How can a small helical protein grip a surface that is part oily and part charged? The site on the universal stress protein UspA sets aromatic and aliphatic side chains beside acidic ones, so a binder must cover nonpolar groups without stranding charges away from water.

The target sequence: MYKILVPVDGSEPASRAVQEAVSIASGKKDAEITLIYVSPSPVYFPFYSMVGPSLDADVKEIEEKEGNQMLDDIIEKASKNTKVTFRKKHLYGIAAQEICDYANDTKKDLIIMGNRGMGAFGQVILGSVSNKVLHLAQCPVMIVK

The starting 89-residue minibinder: SLERLGIAVDDERDAIRFIDADGRERSVPRGSGNPEALEAALEALVRASAAIPELQAAARALLAEREQHSFAFVYRKLRVFTQLLERHQ

Computed backbone of the complex, before any changes:
């Protein structure tokens, strides 16, 4: 079984990466696409640390529901025109580290991800996650423009 | 909800609805890519969360850092914080 890992965040570059993964997987006899979403760790996002312990369990519960719903919606849309097997994974932490650790632990054959894009306010979002994944990954990485 | 808090998640429209600073009802749909509407919704969240100081502080920090993140990221956190507000009000 050929195993593809696709990091997603609901953005258009991530959507194009999913479409490319489907195209590649459809050319295989037996392939599986895992969509992975990594929620931020409070350590790296000050606004999460301000929520505090009294609300922390609720934040995690809501994040889990929101993350899994996003993954389900992406799978529903992507599976309309294909019979490729999909899996989903929601993790918490540093995106590049979690992506690469998960790919190694589950023996993925390929990581397909979007490049950097324009942010909501017209700025260039640095592709720090994709650059770090390219540096850390032990399997091939495809960057979709 | 919207009348009581000035901001609410609208699952049917896949959007966040809010009352802006002028008292007008607006919305920011998922994926709309409208930075002005997103900023206005974050400001509405800050106003709406005054009774929960730690949530208001988190909302202010997200507003301040919004340009460091994609629209999708900021929108998802806005949804999370709005739901947290609804749960605790």

All structures and binding outcomes here are computational estimates, and none has been measured. Each variant is built on the best design so far, the parent, and compared with it. Substitutions always refer to the binder.

What does L62M + V80I do to the starting design? Computed binding goes down, so the parent stays. In the binder's second helix, Leu62 rests on target Phe47, whereas methionine only grazes target Met50. In the third helix, Ile80 meets target Ile62 and Glu63 just as valine does. Losing the Phe47 contact is a plausible cause, though the substitutions are not separated.

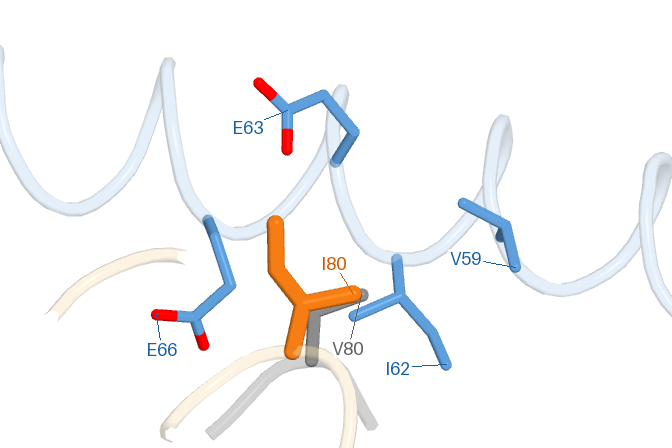
V80I near target Val59, Ile62, Glu63 and Glu66, with the old side chain gray, the new one orange and the target blue. Only one of the repeated predictions is pictured each time, with dashes for its possible hydrogen bonds; only those that persist from model to model count as bonds in the text.

How does L38M + H88R compare? Predicted binding is about the same, and neither substitution is kept. First-helix Leu38 hardly reaches the target, and methionine makes no lasting contact. Arg88 trades histidine's hydrogen bond to target Asp58 for a salt bridge and bonds to the target's Ser54 backbone, but binder Glu54 and Leu84 lose some packing.

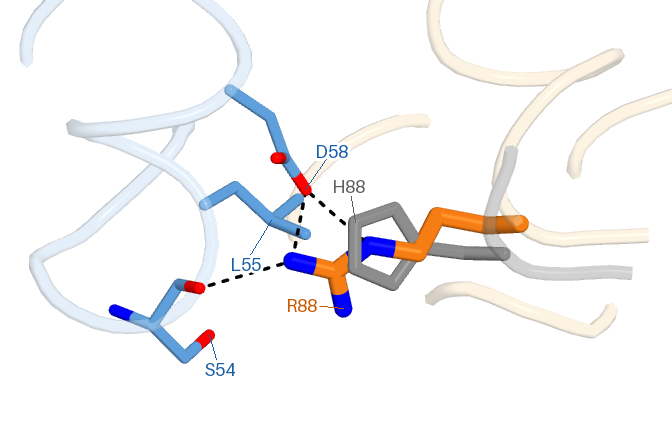
H88R beside target Ser54, Leu55 and Asp58.

What follows from E54Q, in the second helix? It outperforms the parent in silico and is carried forward. Glutamate touches target Val51 and Leu55 and hydrogen-bonds to Ser54, while glutamine keeps only Val51 in this model. The contacts do not explain the gain, but a neutral amide may be easier to place against nonpolar residues on an acidic target.

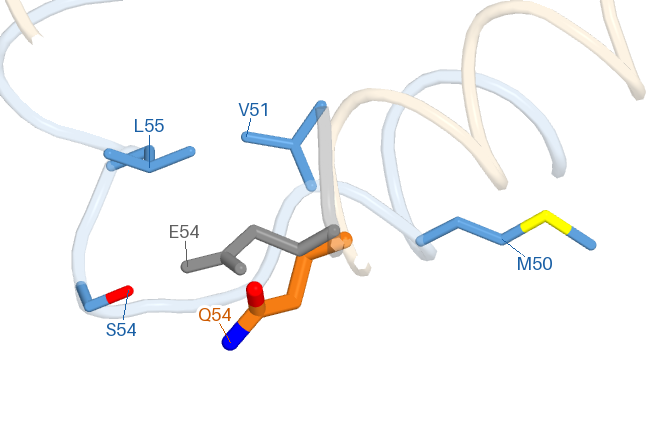
E54Q with target Met50, Val51, Ser54 and Leu55.

Does the third helix accept A72S + L84E? The variant is expected to be a much weaker binder and is dropped. No reliable bound arrangement emerges, so its contacts are unknown. In the parent, Ala72 touches target Ser11, and Leu84 nestles among target Leu55, Asp58, Val59 and Ile62. A carboxylate there would probably be both poorly hydrated and repelled, although serine may contribute.

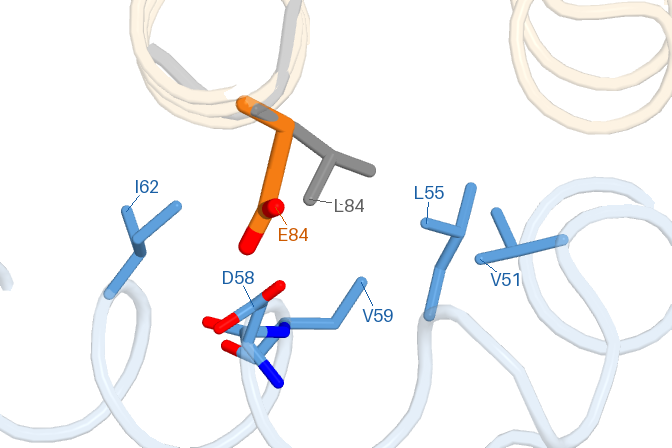
L84E laid onto the earlier design's pose, among target Val51, Leu55, Asp58, Val59 and Ile62.

What happens with A58W, in the second helix? It is expected to hurt greatly, and the parent stands. Alanine only skims the target, while tryptophan reaches target Val43, Tyr48, Leu55 and Val59. However, binder Ala57 and Ala61 lose target Met50, and Ala61 also loses Phe47. The bulky ring seems to gain its contacts by displacing its own helix.

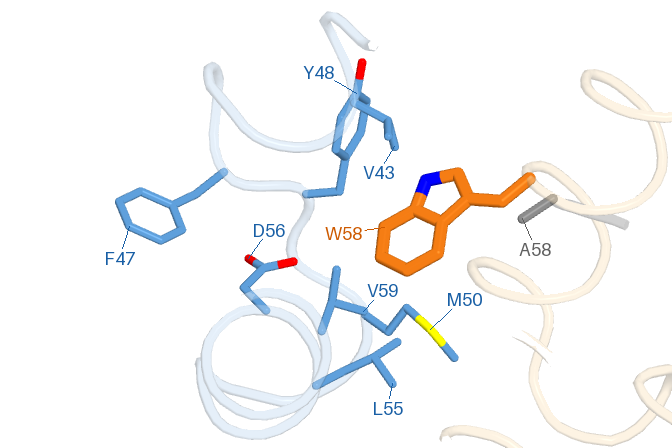
A58W amid target Val43, Phe47, Tyr48, Met50, Leu55 and Val59.

Where does E65D + R79F lead? Computed binding falls sharply, so the pair is discarded. Binder Glu65 lies against target Phe47, which the shorter aspartate no longer holds. Phe79 still touches target Glu66 but cannot form arginine's salt bridge. Binder Arg30 pairs with Glu66 instead, yet either loss could account for the drop.

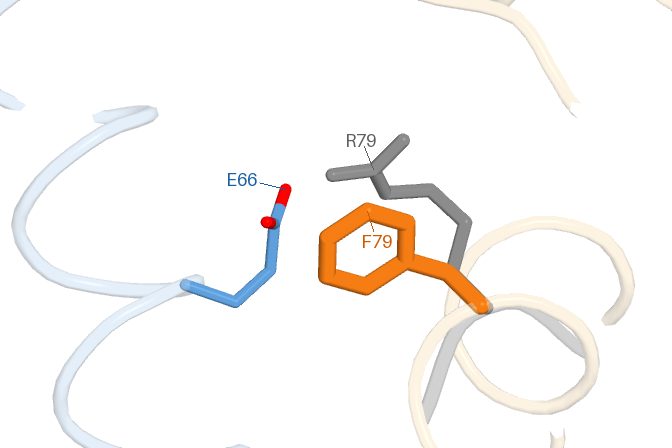
R79F next to target Glu66.

What about R87H, near the end of the third helix? It underperforms in silico and is not kept. Arginine forms salt bridges with target Asp58 and Glu61 and leans on Ile62. Histidine, shorter and mostly neutral, makes no stable contact, and that complete disengagement probably explains the decline.

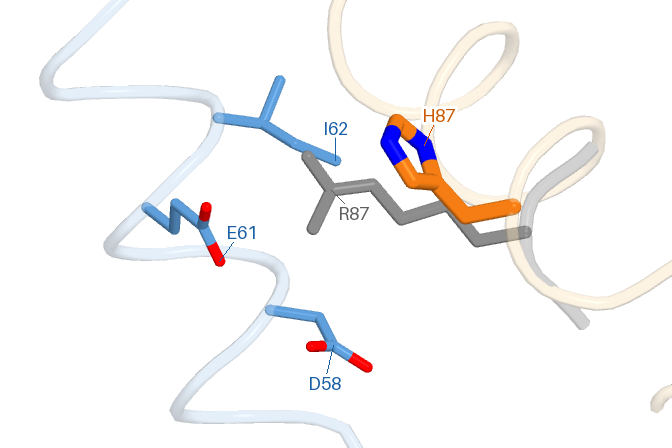
R87H facing target Asp58, Glu61 and Ile62.

Does P35I, in the first helix, make a difference? Predicted binding is essentially unchanged, so proline stays. Both side chains touch target Phe121. Binder Glu39, His69 and Phe71 lose contacts with target Ala120 or Phe121, suggesting that this patch contributes little.

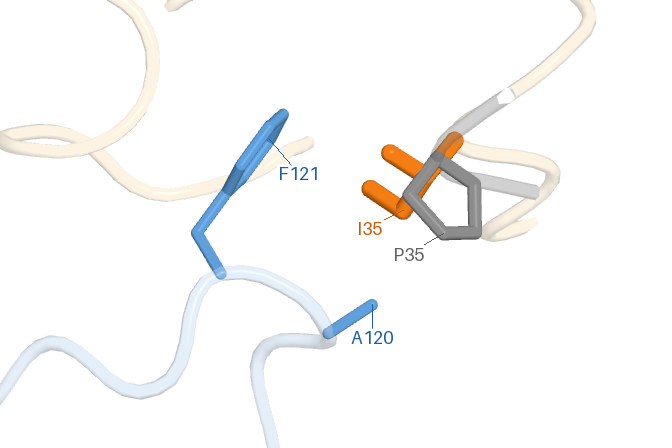
P35I by target Ala120 and Phe121.

How does F71P + K77Q fare? Computed binding goes up, making this the new parent. Pro71, at the start of the third helix, gives up phenylalanine's contact with target Ala120. Gln77 keeps lysine's contacts with target Pro40 and Phe47 but loses Tyr48, the hydrogen bond to Tyr37 and the salt bridge with Glu63. Proline often suits a helix's first turn, and glutamine avoids burying a charge beside aromatic rings. Either might supply the gain.

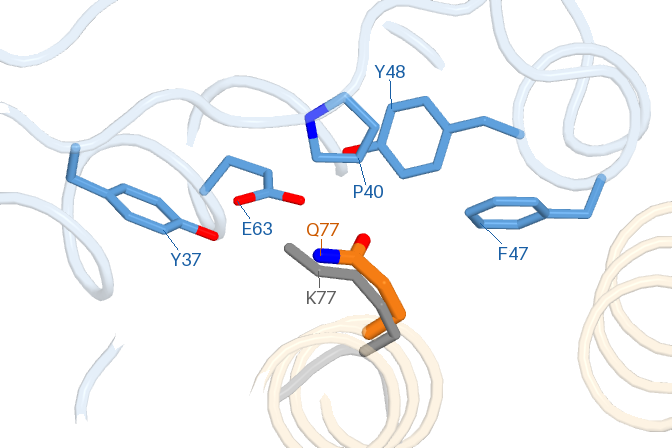
K77Q among target Tyr37, Pro40, Phe47, Tyr48 and Glu63.

What is the effect of A61G, in the second helix? The variant performs about equally in silico and is not adopted. Alanine's methyl group meets target Phe47 and Met50, which glycine merely brushes, so the methyl appears dispensable.

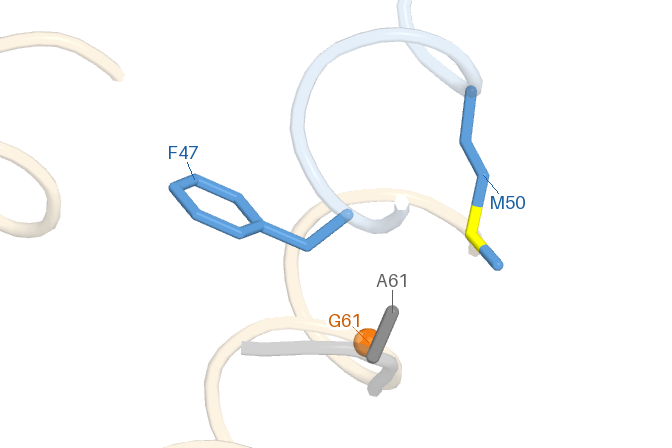
A61G opposite target Phe47 and Met50.

And R79K? It is expected to hurt, so arginine remains. Both residues touch target Glu66 and form a salt bridge with it, leaving the contacts no explanation to offer. Arginine's broad guanidinium group may simply engage the carboxylate better than lysine's amine.

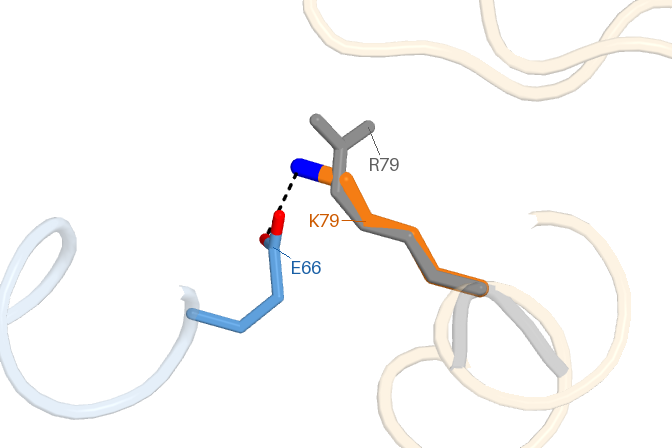
R79K alongside target Glu66.

What comes of A61R + E65V, both in the second helix? The pair underperforms badly in silico and is set aside. Arg61 retains alanine's contacts with target Phe47 and Met50, but Val65 loses glutamate's hold on Phe47, and binder Phe81 leaves target Val51. A large charged residue may crowd this nonpolar patch, or valine may be too short.

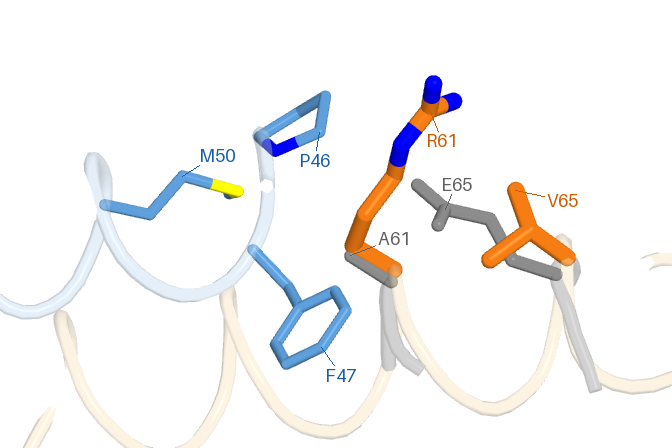
A61R + E65V near target Pro46, Phe47 and Met50.

How is L62A + F73Y predicted to behave? As a far weaker binder, so the parent is retained. Ala62 no longer reaches target Phe47. Third-helix Phe73 sits against target Pro40, Phe45 and Phe47, but tyrosine has no consistent contact. Its hydroxyl may be unwelcome there, though the smaller residue at 62 could also unsettle the fit.

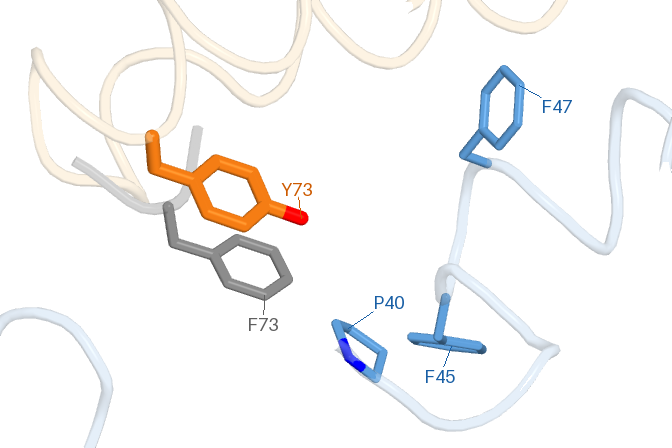
F73Y with target Pro40, Phe45 and Phe47.

What does V80M + F81L bring to the third helix? Computed binding drops steeply, and neither is kept. Met80 still touches target Ile62 but exchanges Glu63 for Val59. Phe81 spans target Phe47, Tyr48 and Val51, whereas leucine just grazes Val51. The missing aromatic ring is a likely, though unisolated, cause.

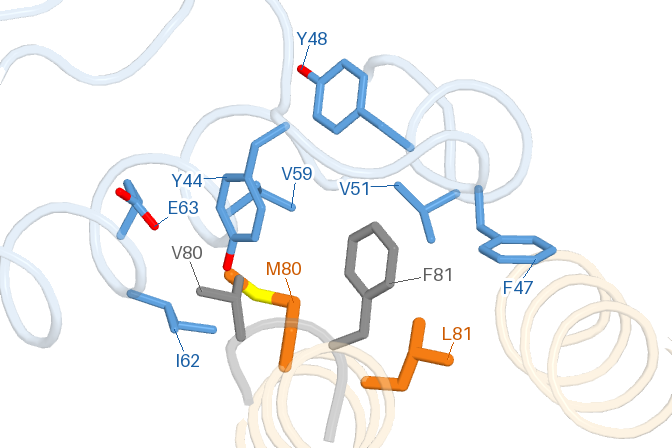
V80M + F81L near target Phe47, Tyr48, Val51, Val59, Ile62 and Glu63.

What results from D11R + A61G? The pair is expected to help and becomes the parent. Loop position 11 has no stable target contact as either residue, and Gly61 only skims target Phe47. Binder Arg76 gains a hydrogen bond to the target's Asp9 backbone. Since A61G alone was neutral on the same parent, D11R is implicated, perhaps through long-range attraction to the acidic target or an effect on the binder's fold.

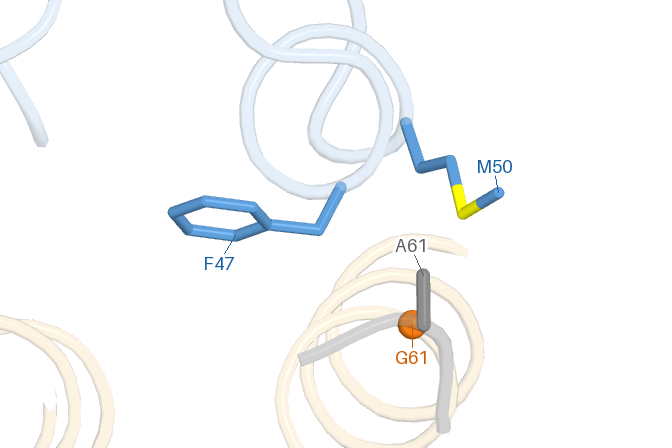
A61G beside target Phe47 and Met50.

What does R87L do? Predicted binding holds roughly level, and arginine stays. Leucine gives up target Ile62 and the salt bridges with Asp58 and Glu61, but still rests against Asp58. Histidine lost contact altogether, so staying against the surface may matter more here than charge.

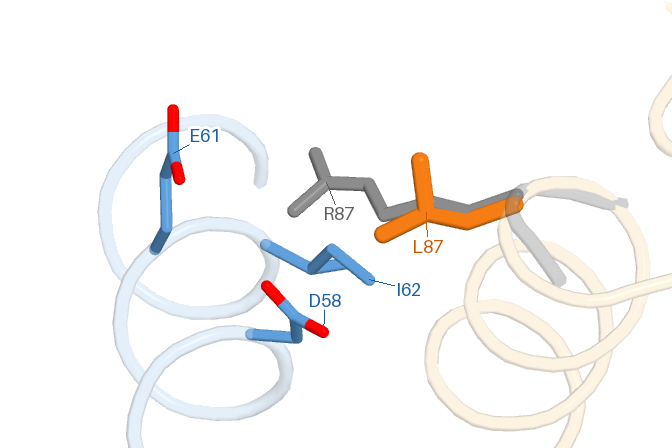
R87L by target Asp58, Glu61 and Ile62.

How does A72G + L84A turn out? Computed binding declines, leaving the parent in place. Gly72 nearly loses alanine's contact with target Asp9. Ala84 lets go of target Leu55 and hardly reaches Val59 and Ile62. Lost nonpolar packing is a reasonable explanation, though glycine may also loosen the helix.

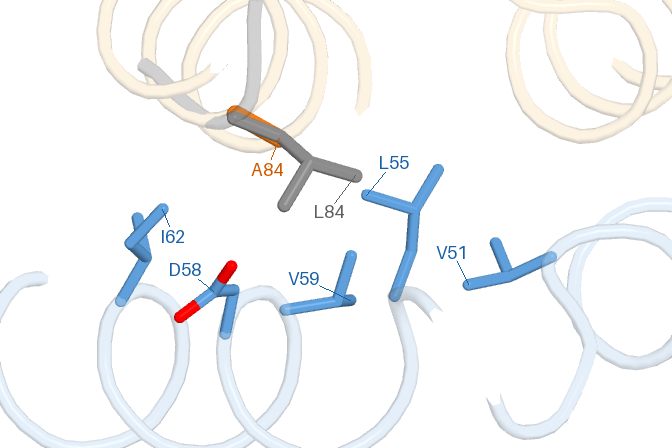
L84A among target Val51, Leu55, Asp58, Val59 and Ile62.

The best design carries D11R + E54Q + A61G + F71P + K77Q. It is expected to be a much stronger binder than the start, and its interface is modelled with confidence.

Its sequence: SLERLGIAVDRERDAIRFIDADGRERSVPRGSGNPEALEAALEALVRASAAIPQLQAAARGLLAEREQHSPAFVYRQLRVFTQLLERHQ

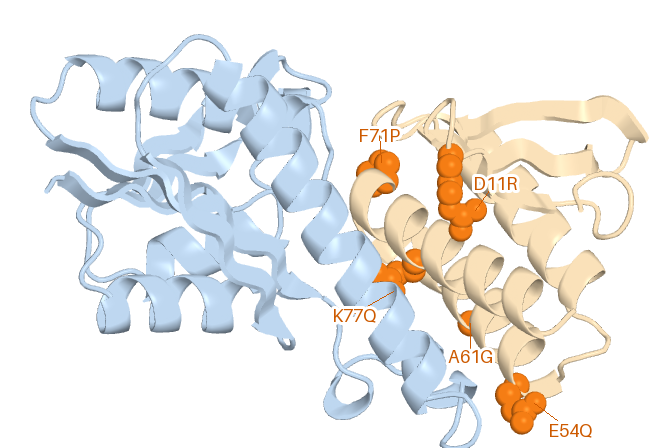
The final complex, with the target pale blue, the binder pale orange and side chains that differ from the start as orange spheres.

The predictions favor a nonpolar core carried mainly by the binder's third helix: Phe73 against target Pro40, Phe45 and Phe47, Phe81 against Phe47, Tyr48 and Val51, Val80 against Ile62, and Leu84 against Leu55, Val59 and Ile62. Binder Leu62 and Glu65 also reach target Phe47. These preferences come from paired substitutions, so individual contributions remain uncertain.

Around that core, the models favor arginine at binder position 79 for target Glu66, and either arginine or leucine at 87 against Asp58. Binder Arg76, never varied, hydrogen-bonds to target Asp9 and Tyr37. Neutral glutamine is preferred at binder position 54, while Gln77 with Pro71, and Arg11 with Gly61, are favored as pairs. The predictions argue against bulk at binder position 58 and, less directly, against bulk at 61, a small or acidic residue at 84, shorter side chains at 62 and 65, and replacing either core phenylalanine.